# Editing a nanobody against Sigma-70 region 4 type 2

The target was Sigma-70 region 4 type 2 from Cellulosilyticum, possibly a single domain of the protein.

Target sequence: MTIKQKLQRYANLLDQARELEYRIAEIKEHMTSVSSTNFDNMPICHGNNDKLTEALCKLKDLRDKYIELWGKVAEEELEVIDMISKLDYQEQKLIRLHYIDCKPLEEISCILGYTYRHTSRIYKRIYEKLEKMS

Starting nanobody, numbered sequentially: QVQLVESGGGLVQAGGSLRLSCAASGRTISTLDAGWFRQAPGKEREFVAVVLWSGGATDYAHSVKGRFTISRDNAKNTVYLQMNSLKPEDTAVYYCAVRDPRRTSGYQHYWGQGTQVTVSS

Structure prediction before any mutation:
């Protein structure tokens, strides 16, 4: 697996975890709009509204998936931290902004106060360094 | 920012018990997911247990299920790992980690420095 593929795998796991959290929050928001009850502790009784029961079951299913992903995200994050620790501070900041925060190089240039050309040169230098380490 | 300090490790005979503590500072853990990982010599760090902040759902690695229990005390800002029926295979450095599930930027986890657990046969 190439270094670029490892970074992309980590970014994809992060996106999946964030998506599950968004879906969980969305279900909770819909439940709140029809009830003022805290759904995390709400007992489920037979004969209740089928829509509420379905929402609580889906919430549980999504939470179970999120827990499984939690460990994988943490493990991949450690691999990324170790891999980029050999880069200088400027290079590490660029990689974090690009792969973790999902920002395009144009936006990173603005954040760091660089020209796009300079940002692109740093980006290329990062891959040259990382390929030598593999 | 969150700083985590693990304690409670040590040397124990197989079949014995230990309780690890992870004291957090700089931020309350009441809205954070918390977990434990371990790393045996020459091996990759591996997941052990997690407890979610909302609803308190837990999960465990298959190798520790039924023997280890993760818990949290939000008032003391501390995460615990109760380890029973310890085996030599449990020998590792144990790391505490926390994550804010609402965080959208930067590294997702804060890590402690680790505490050594050694189980002799």
């Amino acid at each position: 697996m190439t270094i670029k593929q490892k970074l992309q795998r980590y970014a994809n796991l992060l996106d999946q975890a964030r998506e599950l959290e968004y879906r969980i929050a969305e279900i909770k928001e819909h439940m709140t709009s029809v009830s003022s009850t805290n759904f995390d502790n709400m007992p489920i009784c037979h004969g209740n509204n089928d829509k509420l029961t379905e929402a609580l079951c889906k919430l549980k299913d999504l939470r179970d998936k999120y827990i499984e992903l939690w460990g994988k995200v943490a493990e991949e994050e450690l691999e990324v931290i170790d891999m980029i620790s050999k880069l200088d501070y400027q290079e590490q900041k660029l990689i974090r902004l690009h792969y973790i925060d999902c920002k395009p190089l144009e936006e990173i240039s603005c954040i760091l106060g660089y020209t796009y050309r300079h940002t692109s040169r740093i980006y290329k230098r990062i891959y040259e360094k990382l390929e030598k380490m593999s | 920012q969150v700083q985590l300090v693990e304690s409670g490790g040590g040397l124990v005979q197989a079949g014995g018990s230990l309780r690890l503590s992870c004291a957090a500072s700089g931020r309350t853990i009441s809205t954070l997911d918390a977990g434990w990982f371990r790393q045996a010599p020459g091996k990759e760090r591996e997941f052990v247990a997690v407890v979610l902040w909302s609803g308190g759902a837990t999960d465990y690695a298959h190798s520790v299920k039924g023997r280890f229990t993760i818990s949290r005390d939000n008032a003391k800002n501390t995460v615990y790992l109760q380890m029973n029926s310890l085996k030599p295979e449990d020998t590792a450095v144990y790391y505490c980690a926390v994550r804010d599930p609402r965080r959208t930027s930067g590294y997702q986890h804060y890590w402690g420095q680790g505490t050594q657990v050694t189980v002799s046969s």

All structures and outcomes here are a structural model's predictions, plausible but unverified by experiment.

## Variant 1: V50I, S54K, S105H

In the nanobody's CDR2, V50 lay against target I67 and W70, and S54 hydrogen-bonded to target K28. S105 in CDR3 only grazed target R18 and D101.

This variant ranked worse than the starting design, which remained the parent sequence. It could not be placed reliably on the target. A lysine beside K28 may have been repelled, but no edit was tested alone.

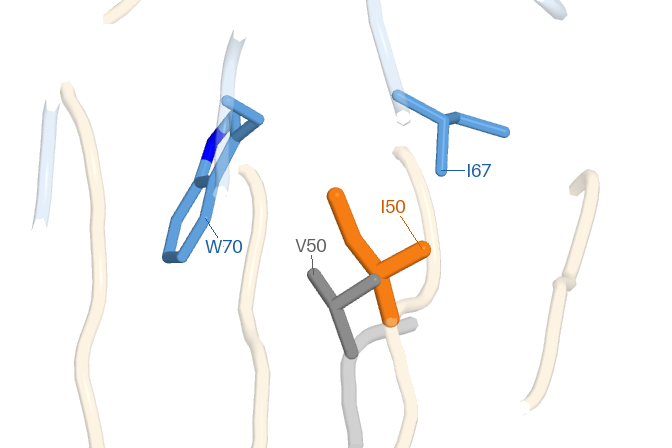
V50I beside I67 and W70, with the old side chain gray, the new one orange and target residues blue. Throughout, dashed lines are the polar contacts of just the one model drawn; the text follows the consensus of the predictions, so the two can differ.

## Variant 2: D59N, Y107F, H109F

CDR2's D59 rested on target I67. In CDR3, Y107 sat among target E77, I81, R96 and I100, while H109 contacted W70, V73 and A74 and hydrogen-bonded to E77.

These edits were predicted to improve binding greatly, and all entered the parent sequence. N59 stayed on I67, and F107 additionally reached V80 and I84. F109 gave up the side-chain hydrogen bond to E77 but kept the backbone one. A phenyl ring plausibly suited the nonpolar W70, V73 and A74 patch better than histidine, though the credit could not be divided.

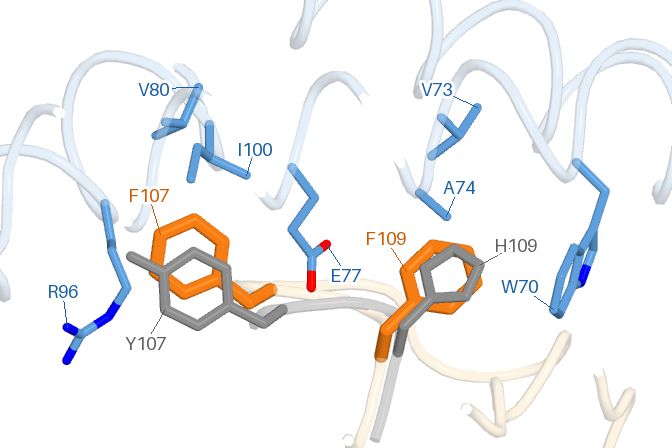
Y107F and H109F with target W70, V73, A74, E77, V80, R96 and I100.

## Variant 3: S105Q, F109L

Nanobody S105 had little contact with the target, whereas F109 covered target W70, V73, A74 and E77.

The result was expected to be a much weaker binder, so the parent sequence stood. Q105 met D101, and L109 kept the same neighbors as phenylalanine. The contacts did not explain the drop, although leucine may have covered the patch less well than a flat ring.

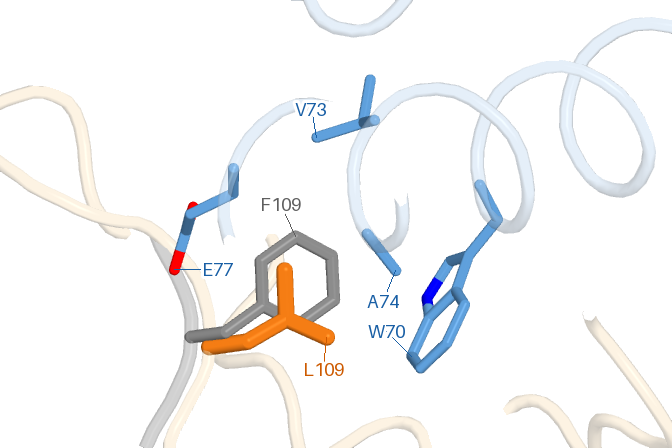
F109L against target W70, V73, A74 and E77.

## Variant 4: F109W

This edit enlarged the nanobody ring lying on target W70, V73, A74 and E77.

It was predicted to be very harmful and was dropped. No dependable binding arrangement emerged, perhaps because the indole was too large for the space.

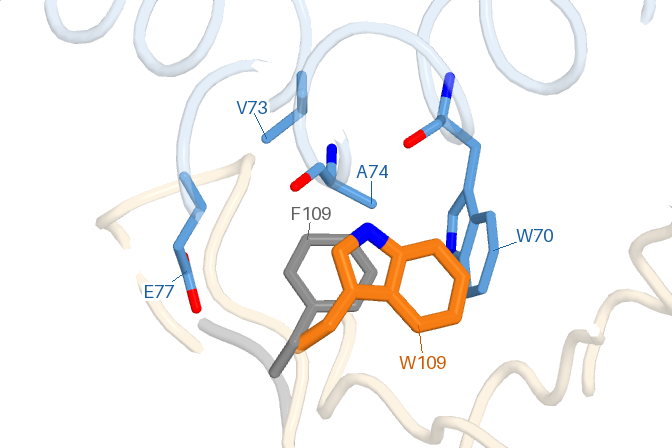
F109W laid onto the parent sequence's pose, beside target W70, V73, A74 and E77.

## Variant 5: S54R, T104Y, S105Q

Nanobody S54 hydrogen-bonded to target K28, T104 made a backbone hydrogen bond with target R18, and S105 was peripheral.

The variant ranked far below the parent sequence and was discarded. Y104 kept the bond and leaned on R18, and Q105 reached D101, but nanobody V50 lost I67. R54 put a positive charge beside K28, a likely source of repulsion consistent with the lysine in variant 1.

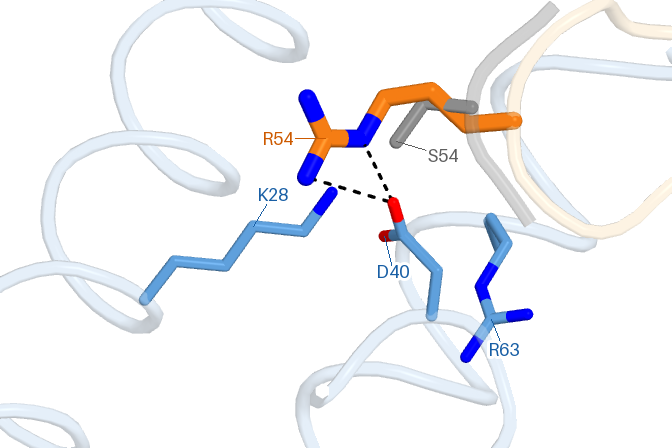
S54R near target K28, D40 and R63.

## Variant 6: G35L, S54D, G106K

G35 in CDR1 only brushed target W70. Nanobody S54 bonded to K28, and G106 in CDR3 made a backbone hydrogen bond with target D101.

Together, the edits were predicted to impair binding, and none was kept. D54 formed a salt bridge with K28, but L35 found no stable partner and K106 lost the D101 bond. Nanobody D33 and F37 also lost W70. Replacing the glycines may have cost more than the salt bridge supplied.

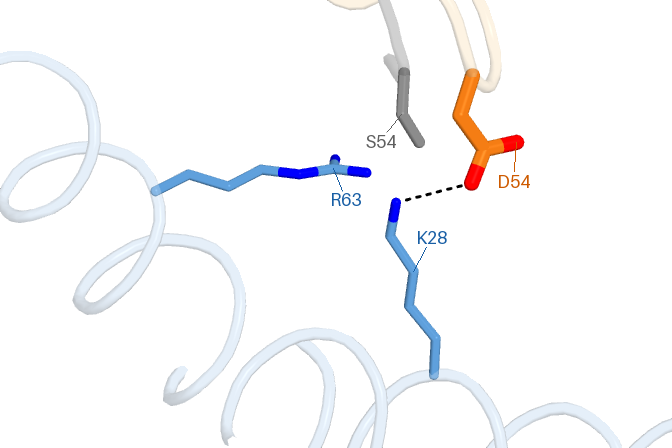
S54D near target K28 and R63.

## Variant 7: L52W, F107H

CDR2's L52 lay on target Y66 and I67. Nanobody F107 occupied a pocket formed by target E77, V80, I81, I84, R96 and I100.

A much weaker binder was expected, and the parent sequence was retained. The complex was too uncertain to read contacts from. Tryptophan's bulk or histidine's polarity in a largely nonpolar pocket could have been responsible.

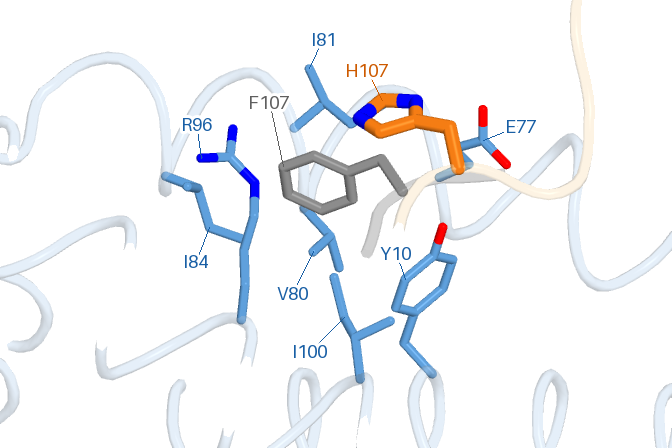
F107H among target Y10, E77, V80, I81, I84, R96 and I100.

## Variant 8: R99Y

R99 in CDR3 formed a salt bridge with target E21, hydrogen-bonded to Y66 and lay against W70.

Tyrosine ranked worse and was not adopted. It kept only the W70 contact, and backbone bonds from nanobody F47 to E75 and T104 to R18 disappeared. Arginine probably suited this site by combining a long stem for packing with a polar tip.

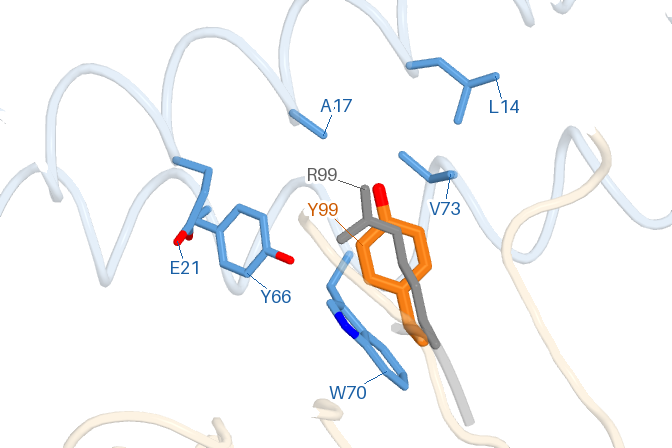
R99Y with target L14, A17, E21, Y66, W70 and V73.

## Variant 9: D33T, N59L, R103S

CDR1's D33 hydrogen-bonded to target Y66 and W70. Nanobody N59 rested on I67, and R103 in CDR3 skimmed R18.

The combination was predicted to impair binding severely and was set aside. The nanobody shifted on the target. L59 spread across R63, Y66 and I67, and S103 stayed marginal, but T33 made neither of aspartate's bonds. Framework F37 lost W70, and F47 lost G71 and E75. Losing D33 as an anchor was one plausible cause.

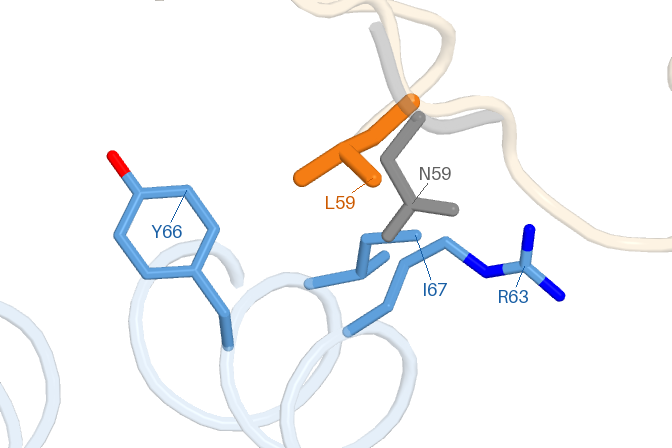
N59L near target R63, Y66 and I67, with the old binder laid onto the new pose.

## Variant 10: P101A, F107L

P101 in CDR3 lightly touched target E21 and Y66, while F107 filled the pocket around I81.

This pair was predicted to be harmful, leaving the parent sequence unchanged. A101 made little contact, and L107 kept E77, I81 and R96 but lost V80, I84 and I100. Leucine may have underfilled the pocket, or removing proline may have loosened the loop, where T104 lost its bond to R18.

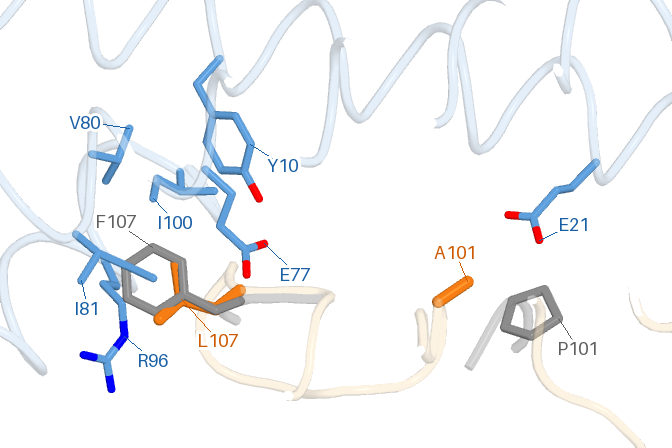
F107L and P101A with target Y10, E21, E77, V80, I81, R96 and I100.

## Variant 11: V50N, F107Q

Both edits put amides in place of nonpolar nanobody side chains: V50 on target I67 and W70, and F107 in the I81 pocket.

The variant ranked far worse and was not carried forward. N50 retained only W70, and Q107 only I81. Lost hydrophobic packing at either or both sites was the likely reason.

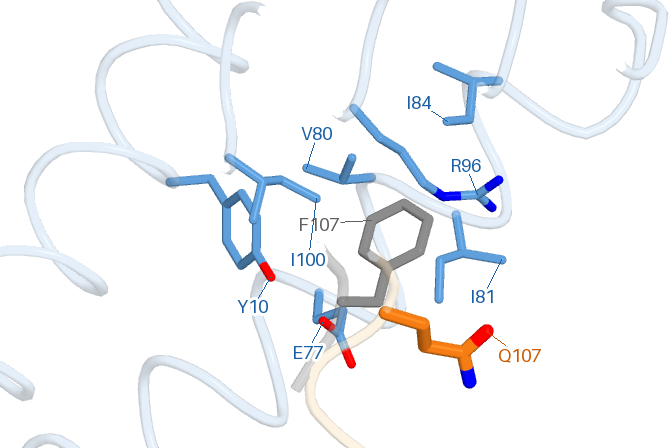
F107Q among target Y10, E77, V80, I81, I84, R96 and I100.

## Variant 12: F107Y

This edit returned the starting tyrosine to the pocket where nanobody F107 contacted target E77, V80, I81, I84, R96 and I100.

It was predicted to be helpful and joined the parent sequence. Y107 no longer reached V80 or I84 and showed no new hydrogen bond, so the contacts left the gain unexplained. The result suggested that variant 2 had owed its advantage to H109F, D59N or both.

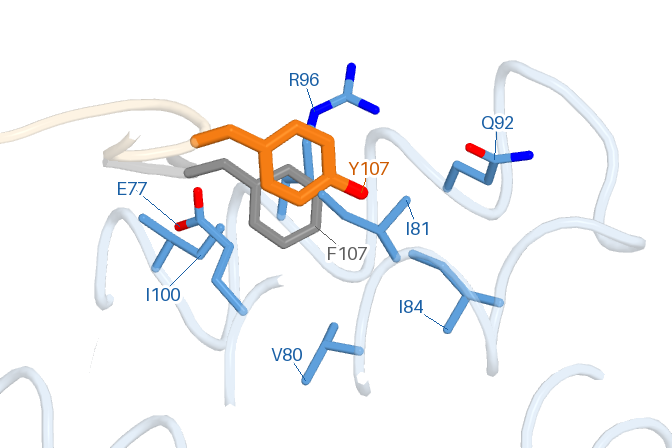
F107Y among target E77, V80, I81, I84, Q92, R96 and I100.

## Variant 13: N59Y

Nanobody N59 rested against target I67.

With tyrosine there, the design was expected to be a weaker binder, so asparagine stayed. Y59 touched E68 as well as I67, and nothing in the contacts accounted for the decline. As with leucine in variant 9, touching more of the target did not bring a better outcome.

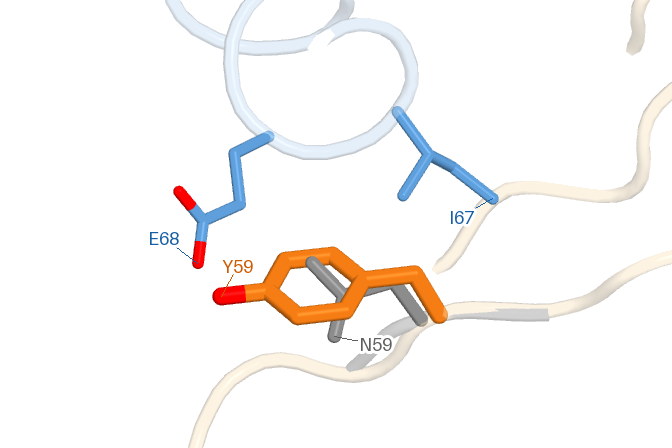
N59Y beside target I67 and E68.

## Variant 14: F109W

Tryptophan again replaced nanobody F109 over target W70, V73 and A74, now with tyrosine at 107.

The edit was predicted to impair binding sharply and was rejected. Once more the nanobody had no reliable placement, supporting the idea of a size limit at 109.

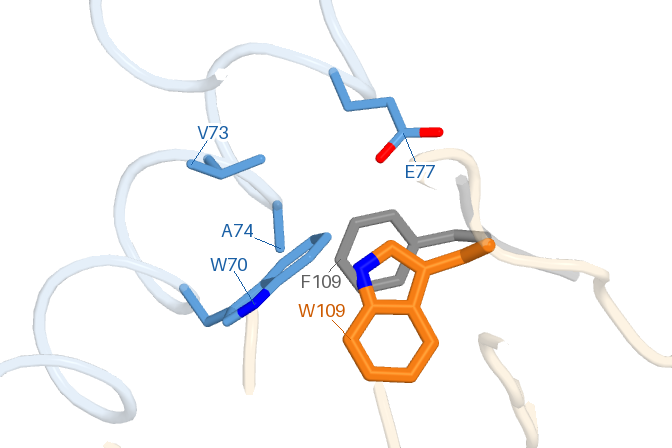
F109W with target W70, V73, A74 and E77.

## Variant 15: L52R, S54D

In CDR2, L52 lay against target R63, Y66 and I67, and S54 hydrogen-bonded to K28.

This variant ranked better and became the parent sequence. R52 preserved leucine's contacts and added a salt bridge to E21, while D54 formed salt bridges with K28 and R63. Nanobody D33 and P101 also settled against Y66, and A57 against I67. Charge matching probably helped, with D54 perhaps offsetting R52's closeness to the positive R63, but neither edit was isolated.

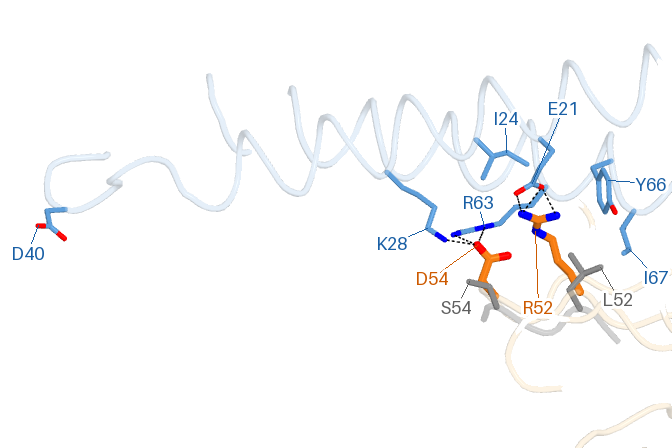
L52R and S54D with target E21, I24, K28, D40, R63, Y66 and I67.

## Variant 16: G106A

This edit added a methyl group to nanobody G106, whose backbone hydrogen-bonded to target D101.

It was predicted to be highly harmful, and glycine was retained. A106 touched R96 and I100 but lost the D101 bond, as lysine had in variant 6. Nanobody R102 also lost E21, and R103 its backbone bond to R18. The loop probably needed glycine's small size or backbone freedom.

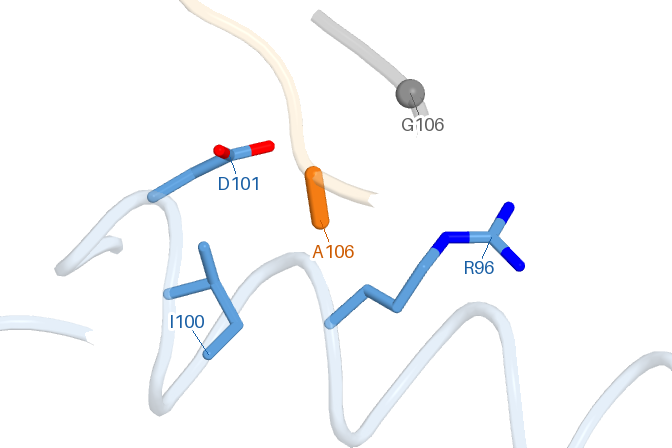
G106A beside target R96, I100 and D101.

## Variant 17: R99F, Q108G

Nanobody R99 hydrogen-bonded to target Y66 and lay on W70, near the positive R18. Q108 contacted target L14 and E77, with a backbone bond to E77.

The pair was expected to give a far weaker binder and was not kept. F99 contacted L14, A17, Y66 and W70 but lacked the hydrogen bond, and G108 kept only its backbone bond. As in variant 8, the F47 bond to E75 and the T104 bond to R18 vanished. That pointed to losing arginine, though Q108G may have contributed.

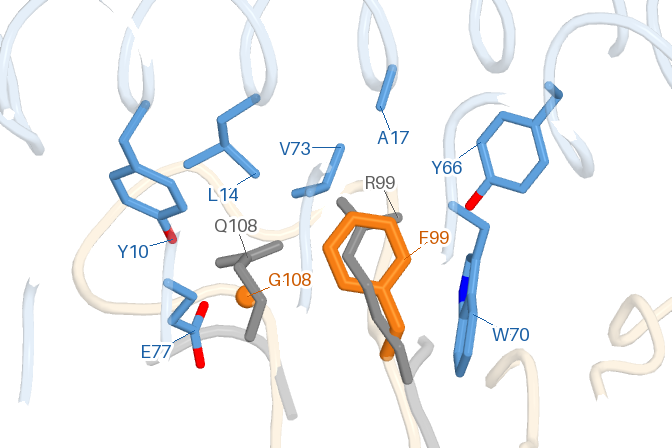
R99F and Q108G with target Y10, L14, A17, Y66, W70, V73 and E77.

## What this target wants from a binder

Variant 15 was the best design overall. It carried L52R, S54D, D59N and H109F, ranked far better than the start and had a confidently predicted interface.

Final sequence: QVQLVESGGGLVQAGGSLRLSCAASGRTISTLDAGWFRQAPGKEREFVAVVRWDGGATNYAHSVKGRFTISRDNAKNTVYLQMNSLKPEDTAVYYCAVRDPRRTSGYQFYWGQGTQVTVSS

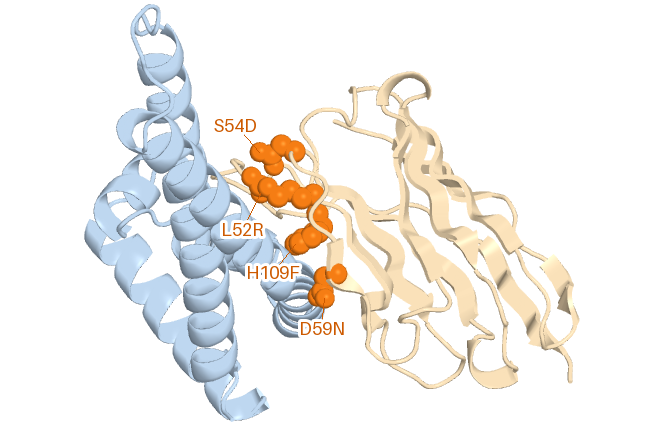
The final complex, with the target pale blue, the nanobody pale orange and side chains that differ from the start as orange spheres.

The predictions favored nonpolar cover for the target helix running from I67 to L78, supplied by nanobody V50, F109 and framework F37, F47 and W111. Phenylalanine was the preferred residue at 109. In the pocket around target I81, tyrosine at 107 outranked phenylalanine, while variants with leucine, histidine or glutamine there fared poorly.

Around that core, the predictions favored specific polar partners: nanobody D33 for target Y66 and W70, R99 for Y66, R52 for E21, and D54 for K28 and R63. They also favored keeping N59 against I67 and preserving CDR3's backbone bonds to R18, E77 and D101, with glycine at 106.

The clearest things to avoid, judging from single edits, were tryptophan at 109, alanine at 106, and tyrosine at 59 or 99. A positive charge at 54 and a polar residue at 50 also looked unfavorable, though these were seen only alongside other edits.